The target is an HPr family phosphocarrier protein from Myxococcia.

Target sequence: MTEEDPEPPNRNASDCQQVFSVGWVRGLHLRPVKQIVQIAKSFQSKITLIKDGKEANGKSPMSILMLESPAHTEILVRASGEDAEAAVLAVGAIIEARK

Starting nanobody, numbered sequentially along the chain: QVQLVESGGGLVQAGGSLRLSCAASGRTFITNFMGWFRQAQGKEREFVATIIWRVDKIYYTNSVKGRFTISRDDATNTVYLQMNSLKPEDTAIYYCAALVTIIGPGGSDGDVDLYWGQGTQVTVSS

Here is the predicted structure of the unmutated complex.
Amino acid sequence: MTEEDPEPPNRNASDCQQVFSVGWVRGLHLRPVKQIVQIAKSFQSKITLIKDGKEANGKSPMSILMLESPAHTEILVRASGEDAEAAVLAVGAIIEARK
Amino acid sequence: QVQLVESGGGLVQAGGSLRLSCAASGRTFITNFMGWFRQAQGKEREFVATIIWRVDKIYYTNSVKGRFTISRDDATNTVYLQMNSLKPEDTAIYYCAALVTIIGPGGSDGDVDLYWGQGTQVTVSS
């Protein structure tokens, strides 16, 4: 009846997610967590880190620390917003950095 | 350690142009991304533009698309932000950020660190 596509651009096209493996030998301890939060707060997107069904606010250091993510843990990074793709890749680069 | 040096800020009339540069120097490193963020007085820092090195992709926030262009020079580890058609709402301190992997002695384990420049002021008068 209506020819209007239900696909509103920018809103849904801005949802992005990717899995990253924790490269930090000591896991996501305070140092990588502070870097994650610092860069994440500079993006407008909502950013969520997910481990084994547990969700963390990517802009909250305590939230991320509570995931307790040792080396090689797979973390799903999900973002929604206008800068979601850049946010996912930036946060993911910190997570998978080999150290 | 790695140092980021921004330059190119200043005062310009609306409609004008500025070119920012950010050079990364210091210990041997591999760049993961470099980009520009800005903070207007009384507001939180916000993303402007970035190059994700690994996938060679460029992203802009919507308010600057078509007006700003980010580019890079791999030989000098420098990124540029060409800002055209400037508006008063572009007034902010512009920060360069870089996520790099520091290469340790002997090419062994690299530390990953996020570095920020000290910022350069851009003021656009009406």
């Amino acid at each position: 009846m209506t020819e209007e596509d239900p696909e509103p651009p920018n809103r849904n096209a801005s949802d992005c997610q990717q899995v990253f493996s924790v490269g930090w030998v000591r896991g996501l301890h305070l140092r990588p967590v502070k870097q994650i939060v610092q860069i994440a707060k500079s993006f407008q997107s909502k950013i969520t880190l997910i481990k084994d069904g547990k969700e963390a606010n990517g802009k909250s250091p305590m939230s991320i620390l509570m995931l307790e993510s040792p080396a090689h843990t797979e973390i799903l990074v999900r973002a929604s917003g206008e800068d979601a793709e850049a946010a996912v890749l930036a946060v993911g680069a910190i997570i998978e950095a080999r150290k | 350690q790695v140092q980021l040096v921004e330059s190119g800020g200043g005062l310009v009339q609306a409609g004008g142009s500025l070119r920012l540069s950010c050079a990364a120097s210091g210990r041997t490193f591999i760049t993961n991304f470099m980009g520009w963020f800005r903070q207007a007085q009384g507001k939180e820092r916000e993303f402007v533009a970035t190059i994700i090195w690994r996938v060679d992709k460029i992203y802009y926030t919507n308010s600057v698309k078509g007006r700003f262009t980010i580019s890079r020079d791999d030989a000098t580890n420098t990124v540029y932000l060409q800002m055209n058609s400037l508006k008063p709402e572009d007034t902010a301190i512009y920060y360069c950020a870089a996520l790099v992997t520091i290469i340790g002695p002997g090419g062994s384990d690299g530390d990953v660190d996020l570095y920020w420049g000290q910022g350069t002021q851009v003021t656009v008068s009406s």

All structures and binding outcomes here come from computation, not measurement.

The first trial makes two replacements in the binder's CDR3, D113N and L114S, and is predicted to bind far more weakly than the starting design, our initial reference. D113 had a salt bridge to target R31 and a hydrogen bond to Q35, while L114 rested against Q38 and I39. The variant gives up both a charge and a hydrophobic side chain, but its pose is too uncertain to show which matters.

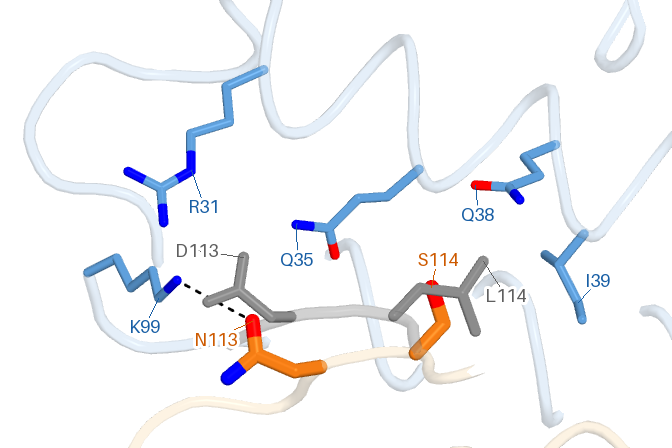
D113N and L114S near target R31, Q35, Q38 and I39, with old side chains gray, new ones orange and target residues blue. Dashes in these pictures mark polar contacts in a single prediction; the text follows the consensus of the predictions, so the two can differ.

With D111S and D113E, also in CDR3, predicted binding is essentially unchanged. Glutamate keeps the salt bridge to target R31, though not the hydrogen bond to Q35, and position 111 only skims the target before and after. The reference stays.

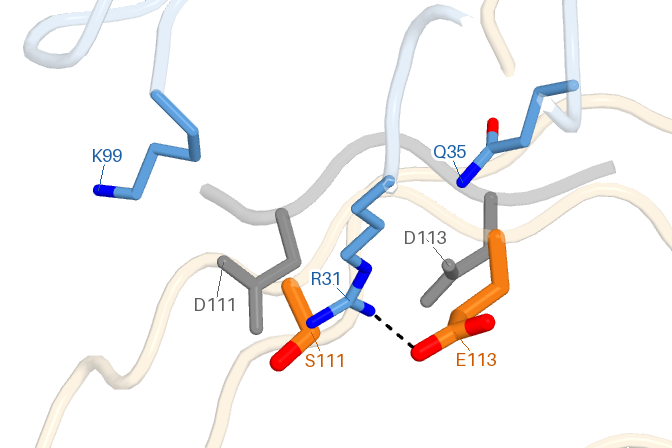
D111S and D113E beside target R31, Q35 and K99.

Next come F33W in CDR1 and L114F, which are predicted to bind more weakly. Tryptophan keeps the contact with target A90 but loses I39. F114 still meets Q38 and I39, yet the binder's W116 loses Q38. The larger side chains may fit these helical surfaces less well.

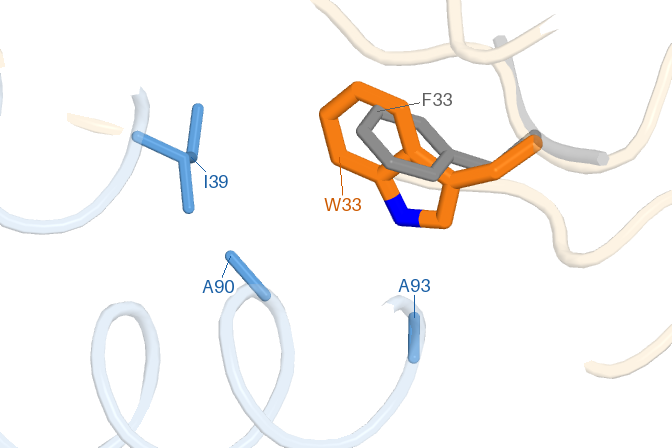
F33W with target I39, A90 and A93, the old binder laid onto the new pose.

Combining I52M in CDR2 with D113Y gives a design predicted to bind more tightly, and it becomes the reference. Isoleucine touched target L89, whereas the longer, flexible methionine also reaches A86 and A90. Tyrosine gives up the aspartate's bonds to R31 and Q35, but the binder's L114 gains a backbone hydrogen bond to Q35. Wider hydrophobic coverage is a plausible explanation, and an acid at 113 appears dispensable.

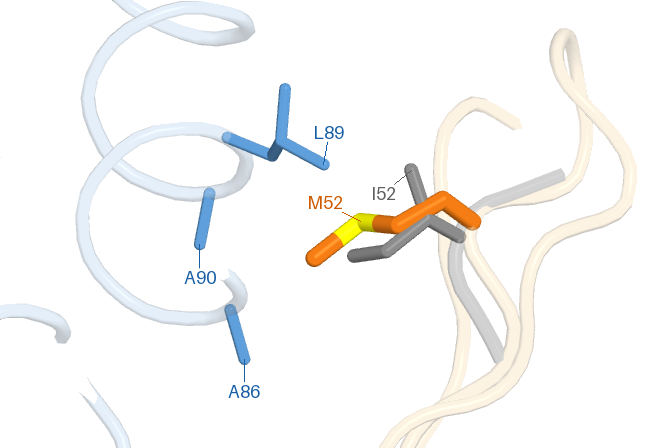
I52M against target A86, L89 and A90.

The CDR3 pair L99M and G110E is predicted to bind much more weakly. Methionine meets target A93 and I94 just as leucine did, and position 110 still only brushes R98 and K99. These contacts do not explain the drop.

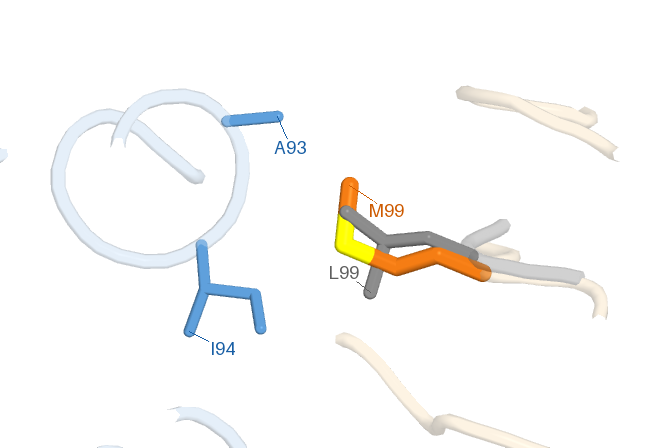
L99M beside target A93 and I94.

L99F with Y113H is predicted to bind far more tightly, and both replacements carry forward. Phenylalanine keeps target A93 and I94 and adds A97, while the binder's F33 picks up A93. Histidine, like tyrosine, only grazes R31 and Q35. The gain comes despite losing a hydrogen bond from binder Y59 to target E85 and a salt bridge from binder D111 to target K99. Small alanines may leave room for broad rings to lie close to the helix, though neither replacement is tested alone.

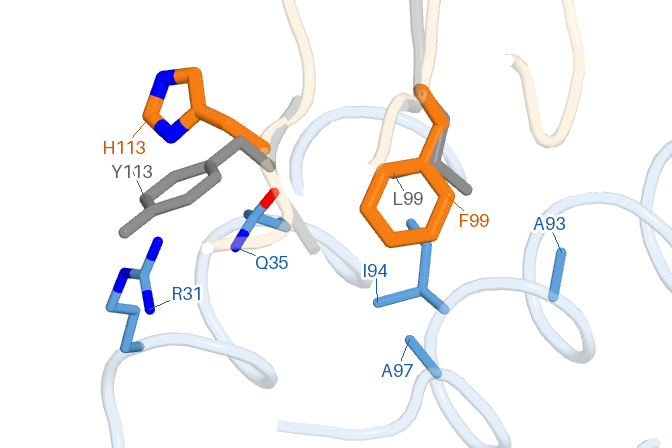
L99F and Y113H with target R31, Q35, A93, I94 and A97.

A trial of F33I and F99L is predicted to bind far more weakly. The two rings had together covered target I39, A90, A93, I94 and A97. Smaller, branched side chains may not fill that space, but the variant has no reliable pose to inspect.

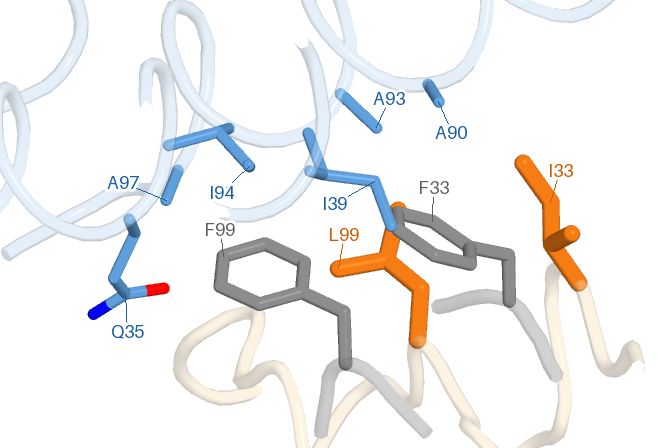
F33I and F99L near target I39, A90, A93, I94 and A97.

Much weaker binding is also predicted for R54K in CDR2 with L114I. Lysine loses the arginine's salt bridge to target E96. Isoleucine holds on to Q35, including the backbone hydrogen bond, but lets go of Q38 and I39, perhaps because it branches closer to the backbone than leucine does.

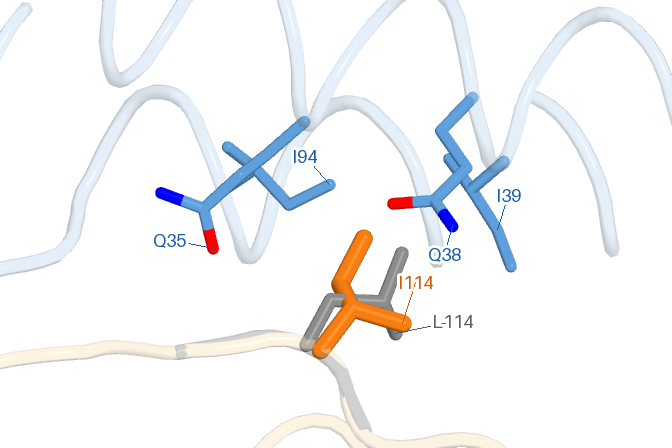
L114I beside target Q35, Q38, I39 and I94.

F33Q and D111R together are predicted to bind far more weakly. In the reference, F33 lies against target I39, A90 and A93, and D111 forms a salt bridge with R31. A polar group on that hydrophobic patch and a positive charge near R31 could both be costly, although the new pose is too doubtful to confirm either.

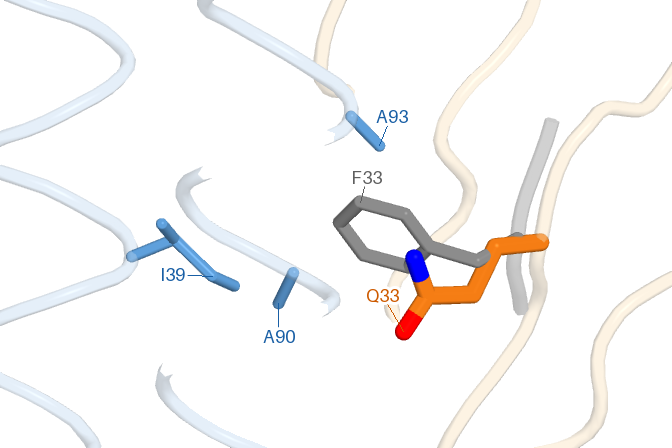
F33Q near target I39, A90 and A93, the variant laid onto the earlier design's pose.

For T50N in CDR2 with D111S, the prediction is again much weaker binding. Position 50 has only marginal contact with target A86 either way. Serine loses the salt bridge to R31, and the binder's R54 loses its own to E96. D111S appeared harmless earlier, when D111 had no salt bridge to give up, so its cost may depend on the surrounding design.

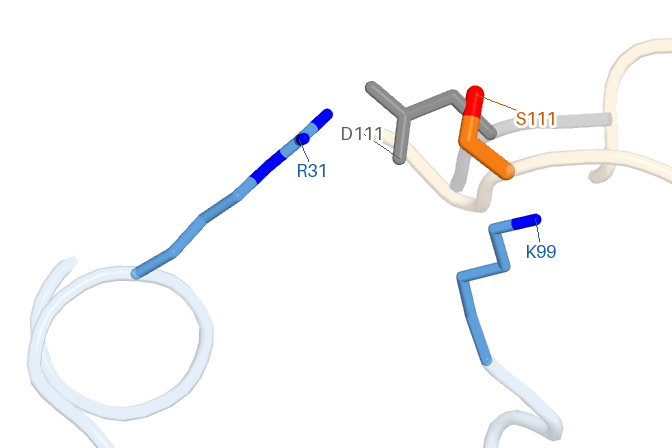
D111S near target R31 and K99.

The trial pairing F99A with D111F is predicted to bind more weakly. Alanine keeps just a trace of contact with target I94 and loses A93 and A97. F111 trades the R31 salt bridge for contact with W24 and V25. Elsewhere, binder T101 gains contact with target R98, and Y59 and W116 gain hydrogen bonds, while V112 loses its hold on target W24 and R31. The new contacts may partly offset the missing ring.

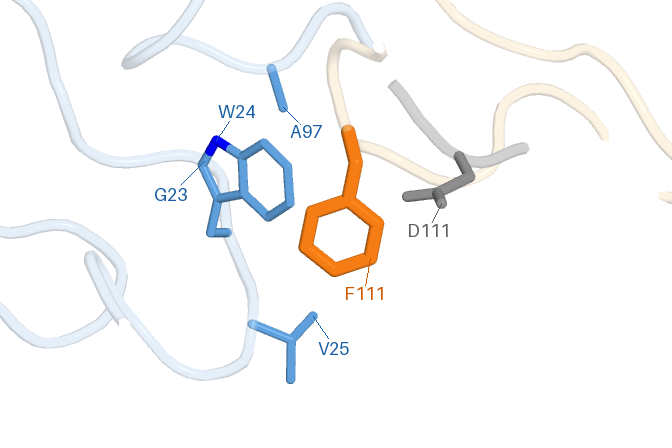
D111F with target G23, W24, V25 and A97, the old binder laid onto the new pose.

With F99R and D111S, the design is predicted to bind far more weakly. The pair puts a charge where a ring covered target A93, I94 and A97, and removes the acid that paired with R31. Both look unfavorable chemically, but no trustworthy pose emerges.

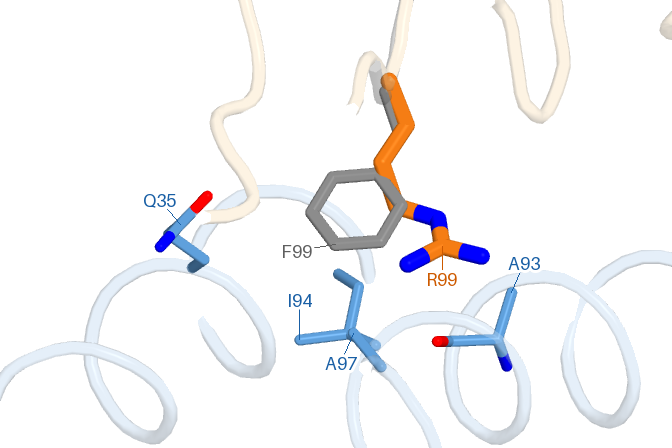
F99R near target A93, I94 and A97, the variant laid onto the earlier design's pose.

D111W plus H113L is likewise predicted to bind much more weakly. Tryptophan loses the salt bridge to target R31 and finds no lasting partner, while leucine only skims Q35. Binder V112 also loses its backbone hydrogen bond to R31, and L114 loses Q38. This stretch of CDR3 may need polar groups to stay seated by the arginine.

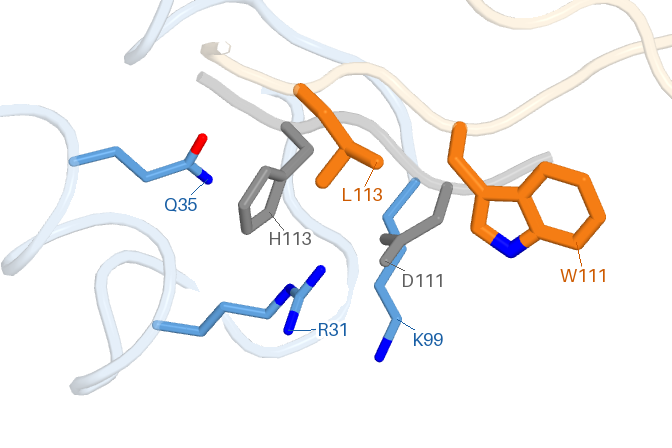
D111W and H113L near target R31, Q35 and K99.

Replacing F33 with leucine and CDR2's Y59 with phenylalanine (F33L, Y59F) yields far weaker predicted binding. Leucine keeps target I39 and A90 but misses A93. F59 touches E85, A86 and L89 as tyrosine did. In the binder's framework, W116 comes away from target Q38 and I39, and E46 loses its packing against Q44, suggesting that the effect spreads beyond the replaced residues.

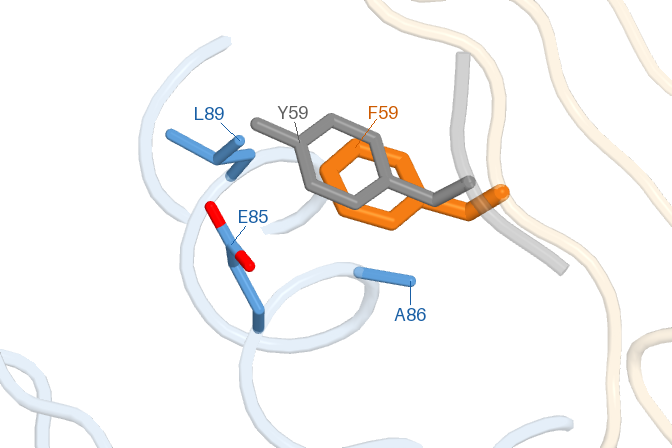
Y59F against target E85, A86 and L89.

R54K with V112S in CDR3 is predicted to bind more tightly and becomes the reference. Lysine again loses the salt bridge to target E96. Serine gives up valine's contacts with A97 and K99, but keeps W24 and the backbone hydrogen bond to R31, and adds a hydrogen bond to the backbone of R98. Binder H113 now hydrogen bonds to R31 too. A small polar side chain seems to suit this exposed loop backbone. The E96 bridge appears optional, which points toward L114I as the likelier problem in the earlier R54K pair.

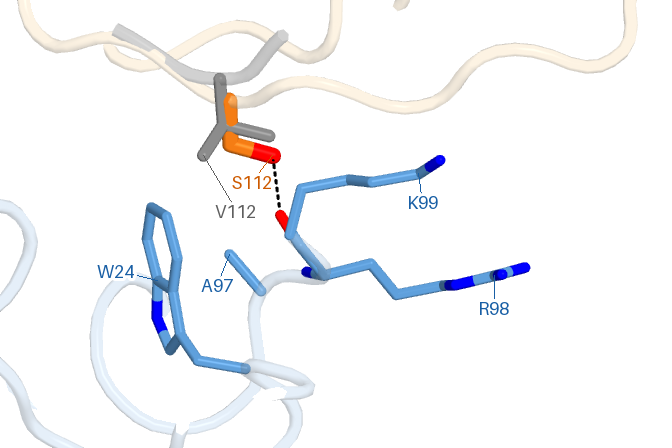
V112S with target W24, A97, R98 and K99.

F33A combined with M52F is predicted to bind more weakly. Alanine loses the ring's contacts with target I39, A90 and A93, while F52 merely matches methionine's reach across A86, L89 and A90. Binder S112 gains a backbone-to-backbone hydrogen bond with target R98, but F37, R45 and L114 lose contacts with target F43, S42 and Q38, respectively. The gap at 33 is a likely contributor.

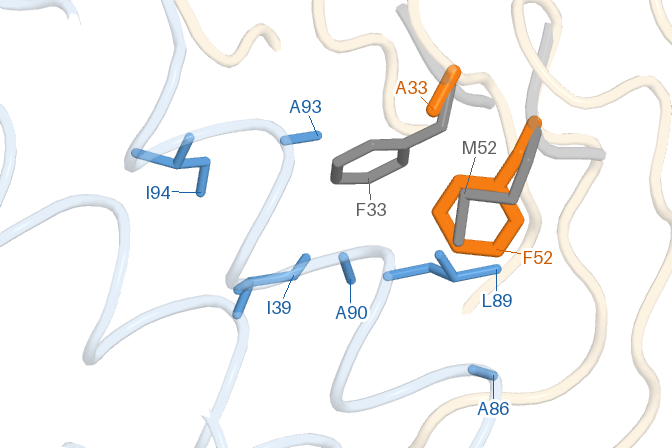
F33A and M52F with target I39, A86, L89, A90, A93 and I94.

The best design overall carries I52M, R54K, L99F, V112S and D113H. It has a confidently modelled interface and is predicted to bind far more tightly than the start.

Final sequence: QVQLVESGGGLVQAGGSLRLSCAASGRTFITNFMGWFRQAQGKEREFVATIMWKVDKIYYTNSVKGRFTISRDDATNTVYLQMNSLKPEDTAIYYCAAFVTIIGPGGSDGDSHLYWGQGTQVTVSS

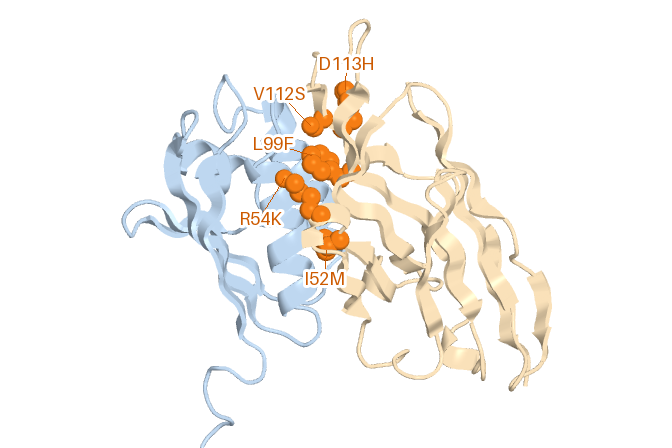
The final complex, with the target pale blue, the binder pale orange and side chains that differ from the start as orange spheres.

For this target, the predictions favor close hydrophobic coverage of I39 and the helix face running from A86 to A97. On the binder, that means phenylalanines at 33 and 99, methionine at 52, tyrosine at 59 and leucine at 114. The framework residues F37, R45, E46, F47, T61 and W116, never varied here, extend the interface over target Q38 to Q44 and around E82.

Near target R31 and R98, the predictions favor polar binder residues: aspartate at 111 for a salt bridge, and serine at 112 and histidine at 113 for hydrogen bonds. They disfavor replacing either phenylalanine, changing L114, or putting a bulky or positive side chain at 111. Because every trial changes two residues, these preferences remain inferences from pairs.